User: Which surface does this 94-residue minibinder cover on its target, a bacterial RelE/ParE family toxin from a type II toxin-antitoxin system?

Target: MARRIIWSKNALRDKVWILDYWFKKIGTKTYSRKLNKELKLAIQNLKHFPQMGRLLENTEIRFLVVDYYQIFYNFSDTEIRILHLWDSRRNPEDLIIEN

Starting binder: MSEERRELVKLMIKILKEIRKEVGGEFTKKEEKKAKKVFNKLMKENASKFSKETLEIGVLFFQFIMLLAKSAAKNGFLLKDELQFFISIFENML

The two are predicted to dock like this:
């Protein structure tokens, strides 16, 4: 049975901000649509292969890299929880991951 | 993990190992086409072993692997190294 996907409030806000940022910066939705499709593909596959993400030391949090974005998540037998989306090119000290 | 899912993981490992033998170090459209050809061949040869649902999971998995490999290439990683990393992950699932 496939795990269900749960977006945290923080992760949902991150996605909206990222997609809106690129739409406004470029003036078209071309990149935002492409990025959104790639995020959906990656997250859909986590339902079947949640171990594919790299494990953060001393945590149960994993991340995938899609394009330049890190998708932080954890999982159980029944759920995949998307915790944060982060631009890997930003200062990692600004990243705060909340369960 | 079901026995059918375990058999799919074993097939995916075989596919990734075959792709790794055939591709060069950089992720290009040429290397992606080679990978797809290997995937399609081995999936077709083994399709009768799996339900339609499980075969669909295999297709989604391949698309996922190609996306992750492309993303890794943007961050300076070689295709062969990423394929070996994926192989290791799946071997640890068994």
């Amino acid at each position: 049975m496939a795990r269900r996907i749960i977006w945290s409030k923080n992760a949902l806000r991150d996605k909206v901000w990222i997609l809106d940022y690129w739409f406004k910066k470029i003036g078209t939705k071309t990149y935002s649509r492409k990025l959104n499709k790639e995020l959906k593909l990656a997250i859909q596959n986590l339902k079947h292969f949640p171990q594919m993400g790299r494990l953060l030391e001393n945590t149960e949090i994993r991340f995938l890299v899609v394009d330049y974005y890190q998708i932080f998540y954890n999982f159980s037998d029944t759920e995949i929880r998307i915790l944060h989306l982060w631009d890997s090119r930003r200062n990692p000290e600004d990243l705060i991951i909340e369960n | 993990m079901s026995e059918e899912r375990r058999e799919l993981v074993k097939l995916m490992i075989k596919i990734l190992k075959e792709i790794r033998k055939e591709v060069g170090g950089e992720f290009t459209k040429k290397e992606e086409k080679k990978a797809k050809k290997v995937f399609n061949k081995l999936m077709k040869e083994n399709a009768s072993k799996f339900s339609k649902e499980t075969l669909e999971i295999g297709v989604l998995f391949f698309q996922f692997i190609m996306l992750l490999a492309k993303s890794a290439a943007k961050n300076g990683f070689l295709l062969k190294d990423e394929l070996q990393f994926f192989i290791s992950i799946f071997e640890n699932m068994l």

Expert: It covers a target helix running from Lys34 to His48, the following loop with Phe49 and Met52, and a strand from Leu64 to Val66 that leads into Asp67. The binder mainly uses its third and fourth helices. All structures and binding effects here are predicted, not measured. Each step compares an edit with the reference, meaning the best design so far.

User: Binder Leu67→Asp: good idea or bad idea for binding?

Expert: Bad idea; predicted binding drops sharply. This third-helix leucine rests against target Glu38, Leu41 and Val66, and with aspartate the binder has no reliable placement. A negative charge probably sits poorly beside a glutamate and nonpolar side chains.

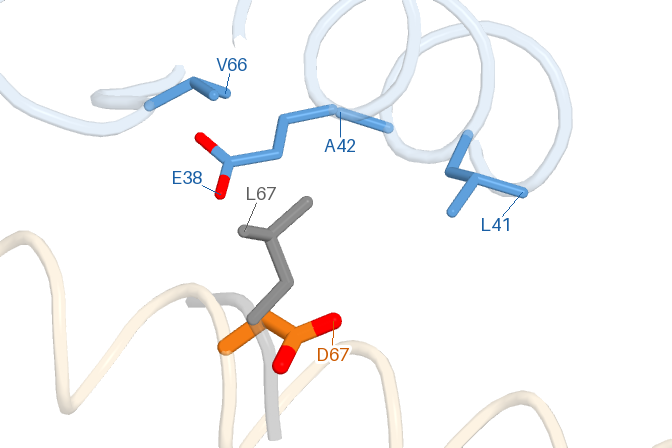
Binder Leu67→Asp, with the old side chain gray, the new one orange, and target Glu38, Leu41, Ala42 and Val66 blue. Here and below, any dashes link polar atoms that lie close in one sampled model; only those that persist from model to model count as bonds in the text.

User: Rank Ile89→Val against the reference: which binds more strongly?

Expert: The variant is predicted to be stronger, and it becomes the reference. On the binder's fourth helix, valine meets target Gln51 and Met52 just as isoleucine does. The smaller side chain may fit more comfortably, but the contacts alone don't explain the gain.

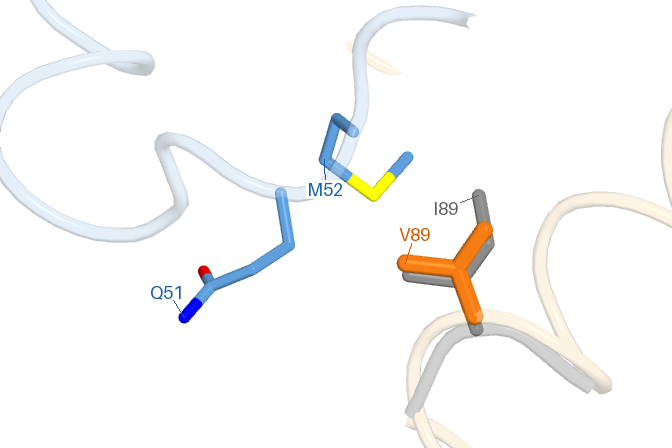
Binder Ile89→Val beside target Gln51 and Met52.

User: Is Lys74→Leu an upgrade?

Expert: No, more of a predicted sidegrade, so lysine stays. From the third helix, it lies against target Asp67 and Tyr68, forming a salt bridge with Asp67 but sitting near the target's positive Lys34. Leucine keeps the packing without the charge, so the lost attraction and lost repulsion may cancel.

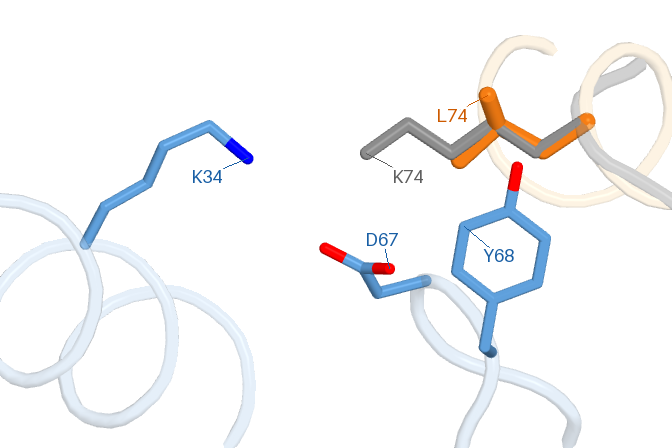
Binder Lys74→Leu with target Lys34, Asp67 and Tyr68.

User: Is Ser71→Val a good idea or a bad one?

Expert: A bad one; computed binding falls steeply. The third-helix serine nestles against target Val65, Val66 and Asp67 and hydrogen bonds to the Asp67 backbone. The valine variant yields no trustworthy bound arrangement. Valine lacks the hydroxyl, and its branched shape may crowd the target's strand.

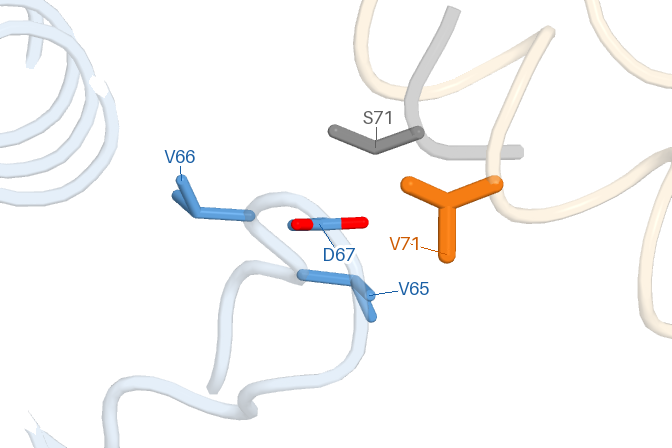
Binder Ser71→Val next to target Val65, Val66 and Asp67.

User: Which binds more strongly, Arg5→Lys or the reference?

Expert: Neither; they look equivalent in the predictions, and arginine stays. In the reference, this first-helix residue only grazes target His48 and Phe49. Lysine makes a hydrogen bond to the His48 backbone, which apparently adds little.

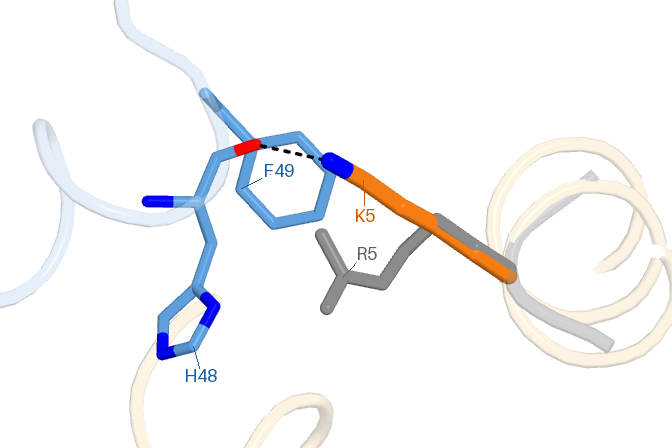
Binder Arg5→Lys near target His48 and Phe49.

User: Does Lys74→Arg count as an upgrade?

Expert: No, it is a predicted downgrade. Arginine keeps lysine's packing against target Asp67 and Tyr68, its salt bridge to Asp67 and its closeness to Lys34. With the same charge and the same partners, the contacts offer no explanation for the drop.

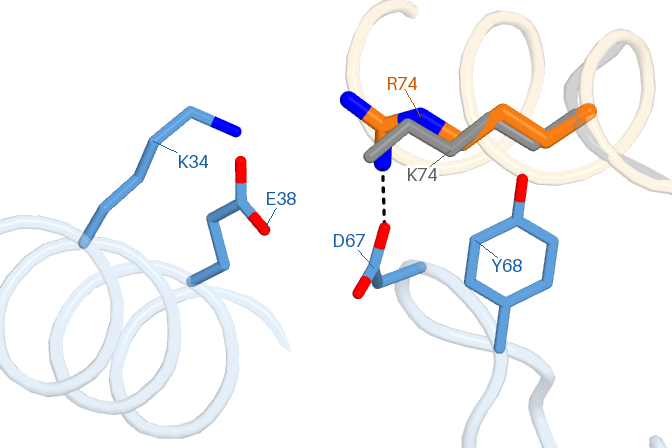
Binder Lys74→Arg among target Lys34, Glu38, Asp67 and Tyr68.

User: How about Phe90→His: good or bad for binding?

Expert: Neither, really. Modelled binding holds steady, and the reference stands. The fourth-helix phenylalanine touches target Phe49 and Met52, while the more polar histidine keeps only Met52. Binder Met93 also loses touch with target Phe49 and Gln51, which suggests this end of the helix has some slack.

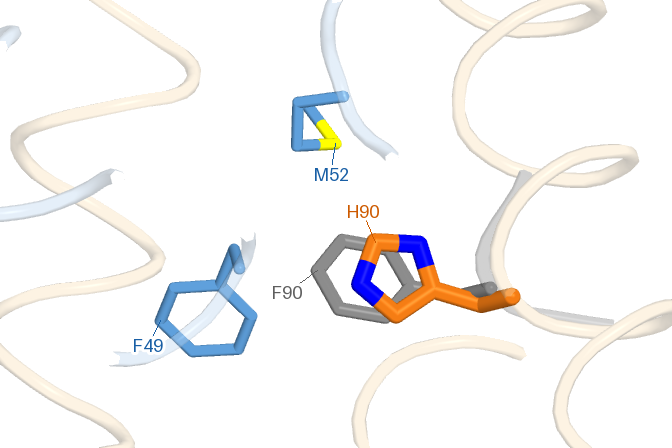
Binder Phe90→His with target Phe49 and Met52.

User: How does Leu67→Thr rank against the reference?

Expert: The reference is predicted to bind far more strongly. Leucine reaches target Glu38, Leu41 and Val66, whereas the shorter, more polar threonine makes no lasting contact. Binder Leu60 also loses its backbone hydrogen bond to target Asn45, and binder Gln63 and Lys74 stop packing against target Leu41 and Asp67, respectively. A gap here seems to loosen much of the third helix.

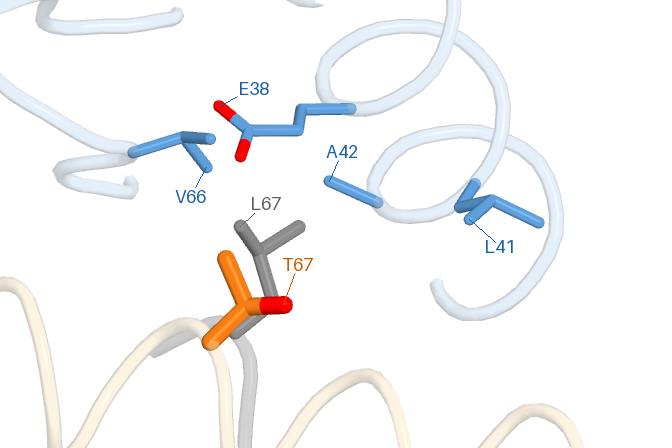
Binder Leu67→Thr facing target Glu38, Leu41, Ala42 and Val66.

User: Would Phe61→Asn be an upgrade?

Expert: Yes, a predicted upgrade, and it joins Val89 in the reference. The third-helix phenylalanine leans on target Phe49 and Met52. Asparagine keeps the Phe49 contact and hydrogen bonds to target Asn45, so its amide plausibly suits that polar partner better than a ring does. Nearby, binder Arg5 and Val9 settle against target Phe49, and binder Leu60 trades its backbone hydrogen bond with Asn45 for packing.

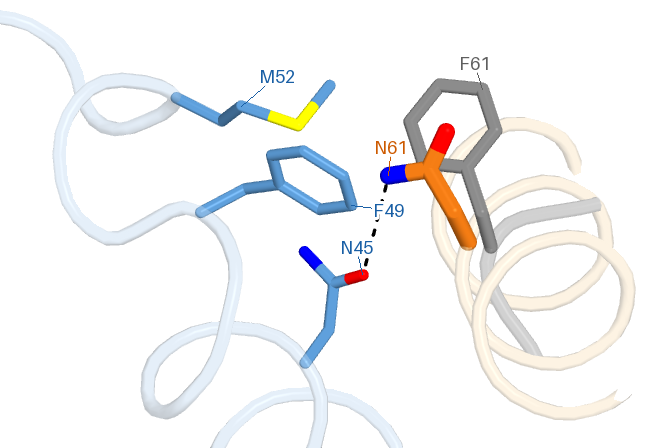
Binder Phe61→Asn beside target Asn45, Phe49 and Met52.

User: Good idea or bad idea: Leu67→Ala?

Expert: Bad idea; expected affinity falls a long way. Alanine holds none of leucine's contacts with target Glu38, Leu41 and Val66. Binder Val9, Gln63 and Phe64 also come away from target Phe49, Leu41 and Met52, respectively. Being nonpolar is apparently not enough when the side chain is too short to reach.

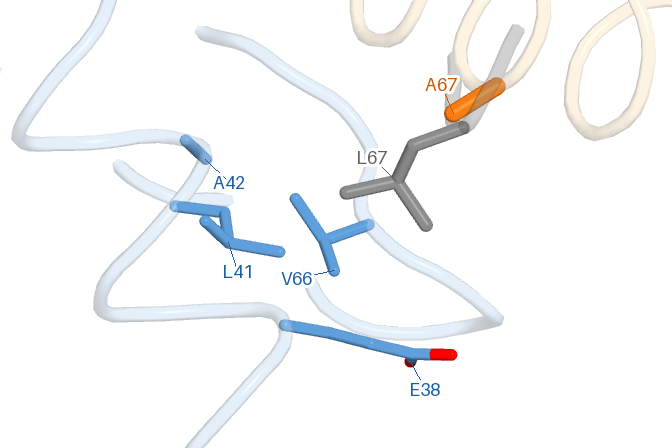
Binder Leu67→Ala with target Glu38, Leu41, Ala42 and Val66.

User: Between Gln63→Val and the reference, which is stronger?

Expert: The reference, by prediction. The third-helix glutamine lies along target Leu41, which valine hardly reaches. Binder Leu68 gains contact with target Leu64, but binder Val9, Leu60 and Leu67 lose their packing with target Phe49, Asn45 and Val66, respectively. Glutamine's length may matter here, and valine is also less at home in a helix.

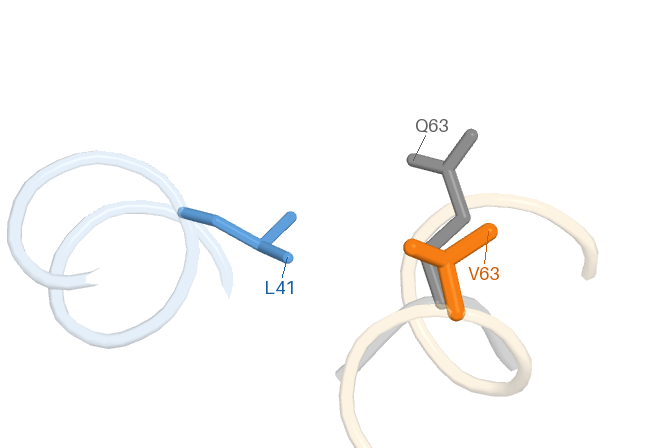
Binder Gln63→Val next to target Leu41.

User: On the current reference, is Lys74→Arg an upgrade?

Expert: No, this time it is a computed sidegrade, and lysine stays. Both residues form a salt bridge with target Asp67, touch Tyr68 and sit near Lys34. The earlier penalty is absent now that the binder carries Asn61, so the edit's effect may depend on its background.

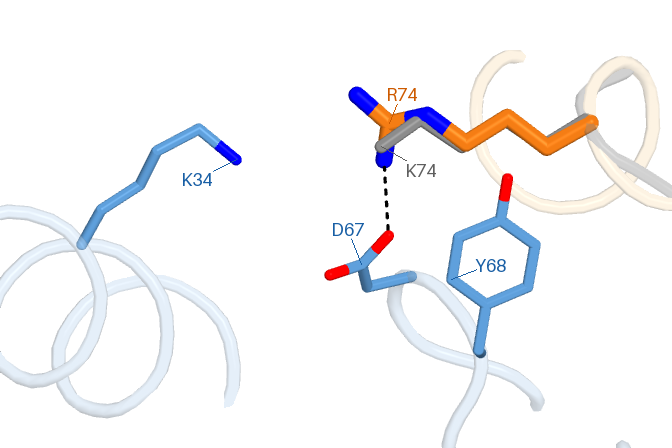
Binder Lys74→Arg near target Lys34, Asp67 and Tyr68.

User: And Leu67→Phe, good idea or bad?

Expert: Bad; predicted binding is much weaker. The ring keeps leucine's contacts with target Glu38 and Val66 but misses Leu41. Binder Val9, Leu60 and Gln63 lose their packing with target Phe49, Asn45 and Leu41, respectively, though binder Leu68 picks up target Leu64. The site probably needs leucine's shape, and extra hydrophobic bulk is no substitute.

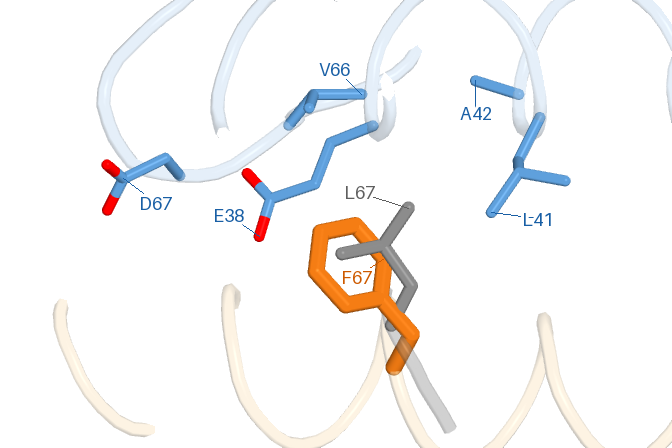
Binder Leu67→Phe among target Glu38, Leu41, Ala42, Val66 and Asp67.

User: Rank Arg5→Val against the reference.

Expert: They look equivalent in predicted binding, so arginine remains. In this reference it hydrogen bonds to the backbone of target His48 and rests on Phe49. Valine keeps only the Phe49 contact, again suggesting that the hydrogen bond contributes little.

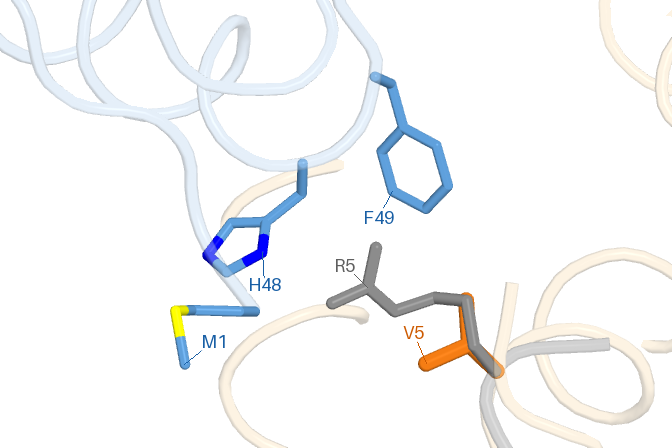
Binder Arg5→Val with target Met1, His48 and Phe49.

User: Is Leu68→Met an upgrade?

Expert: Yes, a modelled upgrade, and it enters the reference alongside Asn61 and Val89. The third-helix leucine only brushes target Leu64, Val65 and Val66, while methionine sits against Leu64, probably helped by its longer, flexible chain. Binder Asn61 gains contact with target Met52, and binder Ser71 adds a hydrogen bond to the backbone of target Val65. In exchange, binder Val9, Ile65 and Leu67 give up target Phe49, Met52 and Val66, respectively.

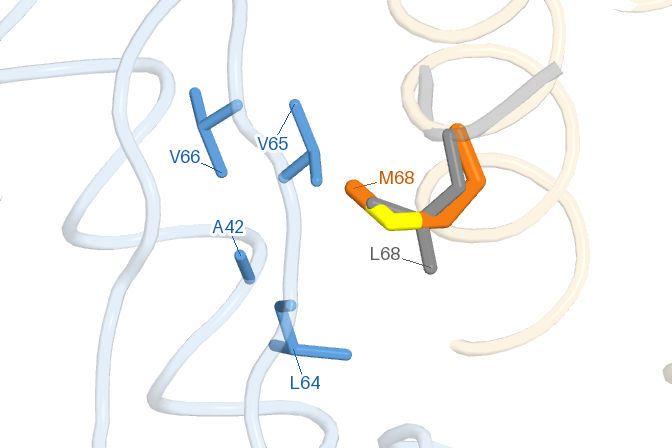
Binder Leu68→Met beside target Ala42, Leu64, Val65 and Val66.

User: Asn61→Leu: good or bad for binding?

Expert: Bad; computed binding drops. Asparagine hydrogen bonds to target Asn45 and touches Phe49 and Met52, whereas leucine retains only Phe49. The two are similar in size, and phenylalanine also trails asparagine here, so the polar amide is the likely advantage.

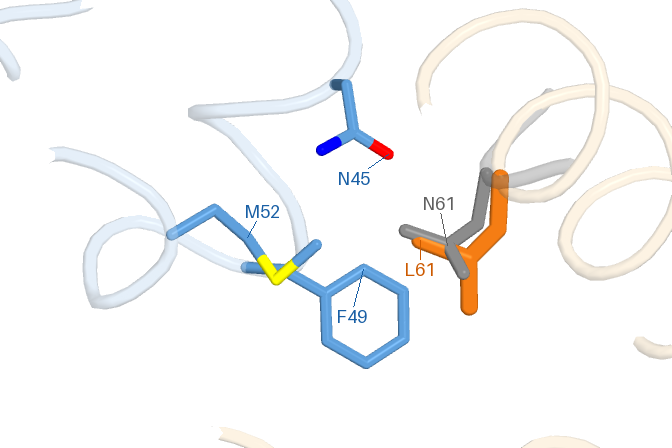
Binder Asn61→Leu facing target Asn45, Phe49 and Met52.

User: Which holds the target more tightly, Phe86→Tyr or the reference?

Expert: Neither; the predictions are about level, and phenylalanine stays. Either ring lies against target Met52 from the fourth helix, and tyrosine's added hydroxyl finds no new partner on the target.

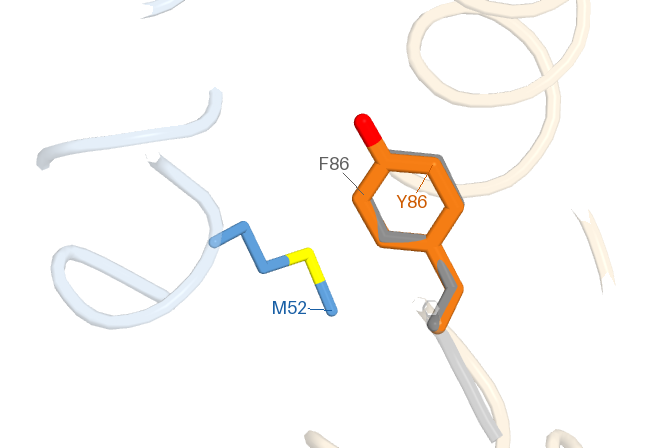
Binder Phe86→Tyr next to target Met52.

User: Would Phe64→Leu be an upgrade?

Expert: No, a large predicted downgrade. The third-helix phenylalanine spans target Ala42, Asn45, Met52 and Leu64, but leucine reaches only Ala42 and Asn45. Binder Asn61 and Leu67 lose target Met52 and Leu41, respectively, and binder Ser71 loses its bond to target Val65, although binder Val9, Ile65 and Leu67 regain some earlier packing. The ring probably matters because it bridges the target's helix, loop and strand.

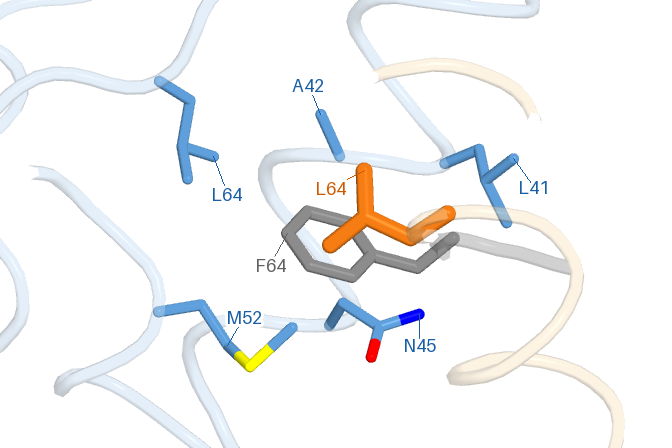
Binder Phe64→Leu among target Leu41, Ala42, Asn45, Met52 and Leu64.

User: Is Leu8→Val a good idea or a bad one?

Expert: Neither, really. Predicted binding holds steady, so this step leaves the reference unchanged. The first-helix leucine only skims target Phe49, and valine has no consistent contact with the target, so there seems to be little to lose.

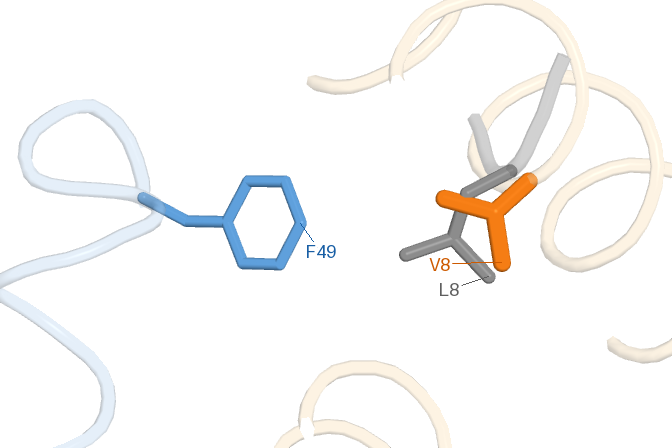
Binder Leu8→Val near target Phe49.

User: Which design comes out best overall?

Expert: The one carrying Phe61→Asn, Leu68→Met and Ile89→Val. It is predicted to bind far better than the starting design, and its interface is modelled with confidence.

Best binder: MSEERRELVKLMIKILKEIRKEVGGEFTKKEEKKAKKVFNKLMKENASKFSKETLEIGVLNFQFIMLMAKSAAKNGFLLKDELQFFISVFENML

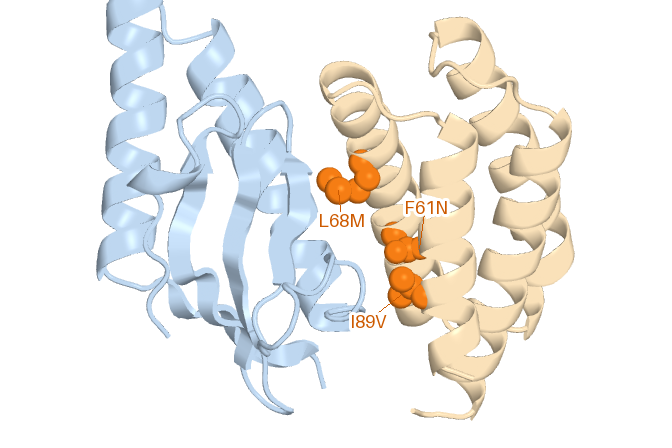
The whole final complex, with the target pale blue, the binder pale orange and the side chains that differ from the start as orange spheres.

User: So what does this target want from a binder?

Expert: The predictions favor a closely fitted third helix, anchored by binder Phe64, Leu67 and Ser71. That means an aromatic ring reaching target Met52 and Leu64, a medium-sized aliphatic chain against target Glu38 and Leu41, and a small hydrogen-bonding residue beside the backbone of target Val65 and Asp67. Around these, they favor an amide at binder position 61 for target Asn45, glutamine's reach at 63, a flexible methionine at 68, and a compact valine at 89 over target Gln51 and Met52.

They argue against a charged, short or aromatic residue at binder position 67, leucine at 64 and valine at 71, and less strongly against valine at 63 or a hydrophobic residue at 61. Binder positions 5, 8, 86 and 90 tolerate the replacements tried. Position 74 can do without its salt bridge, and arginine there is at best neutral. Predicted binding seems to depend most on matching side-chain shape and hydrogen bonding to the patch where the target's helix, loop and strand meet.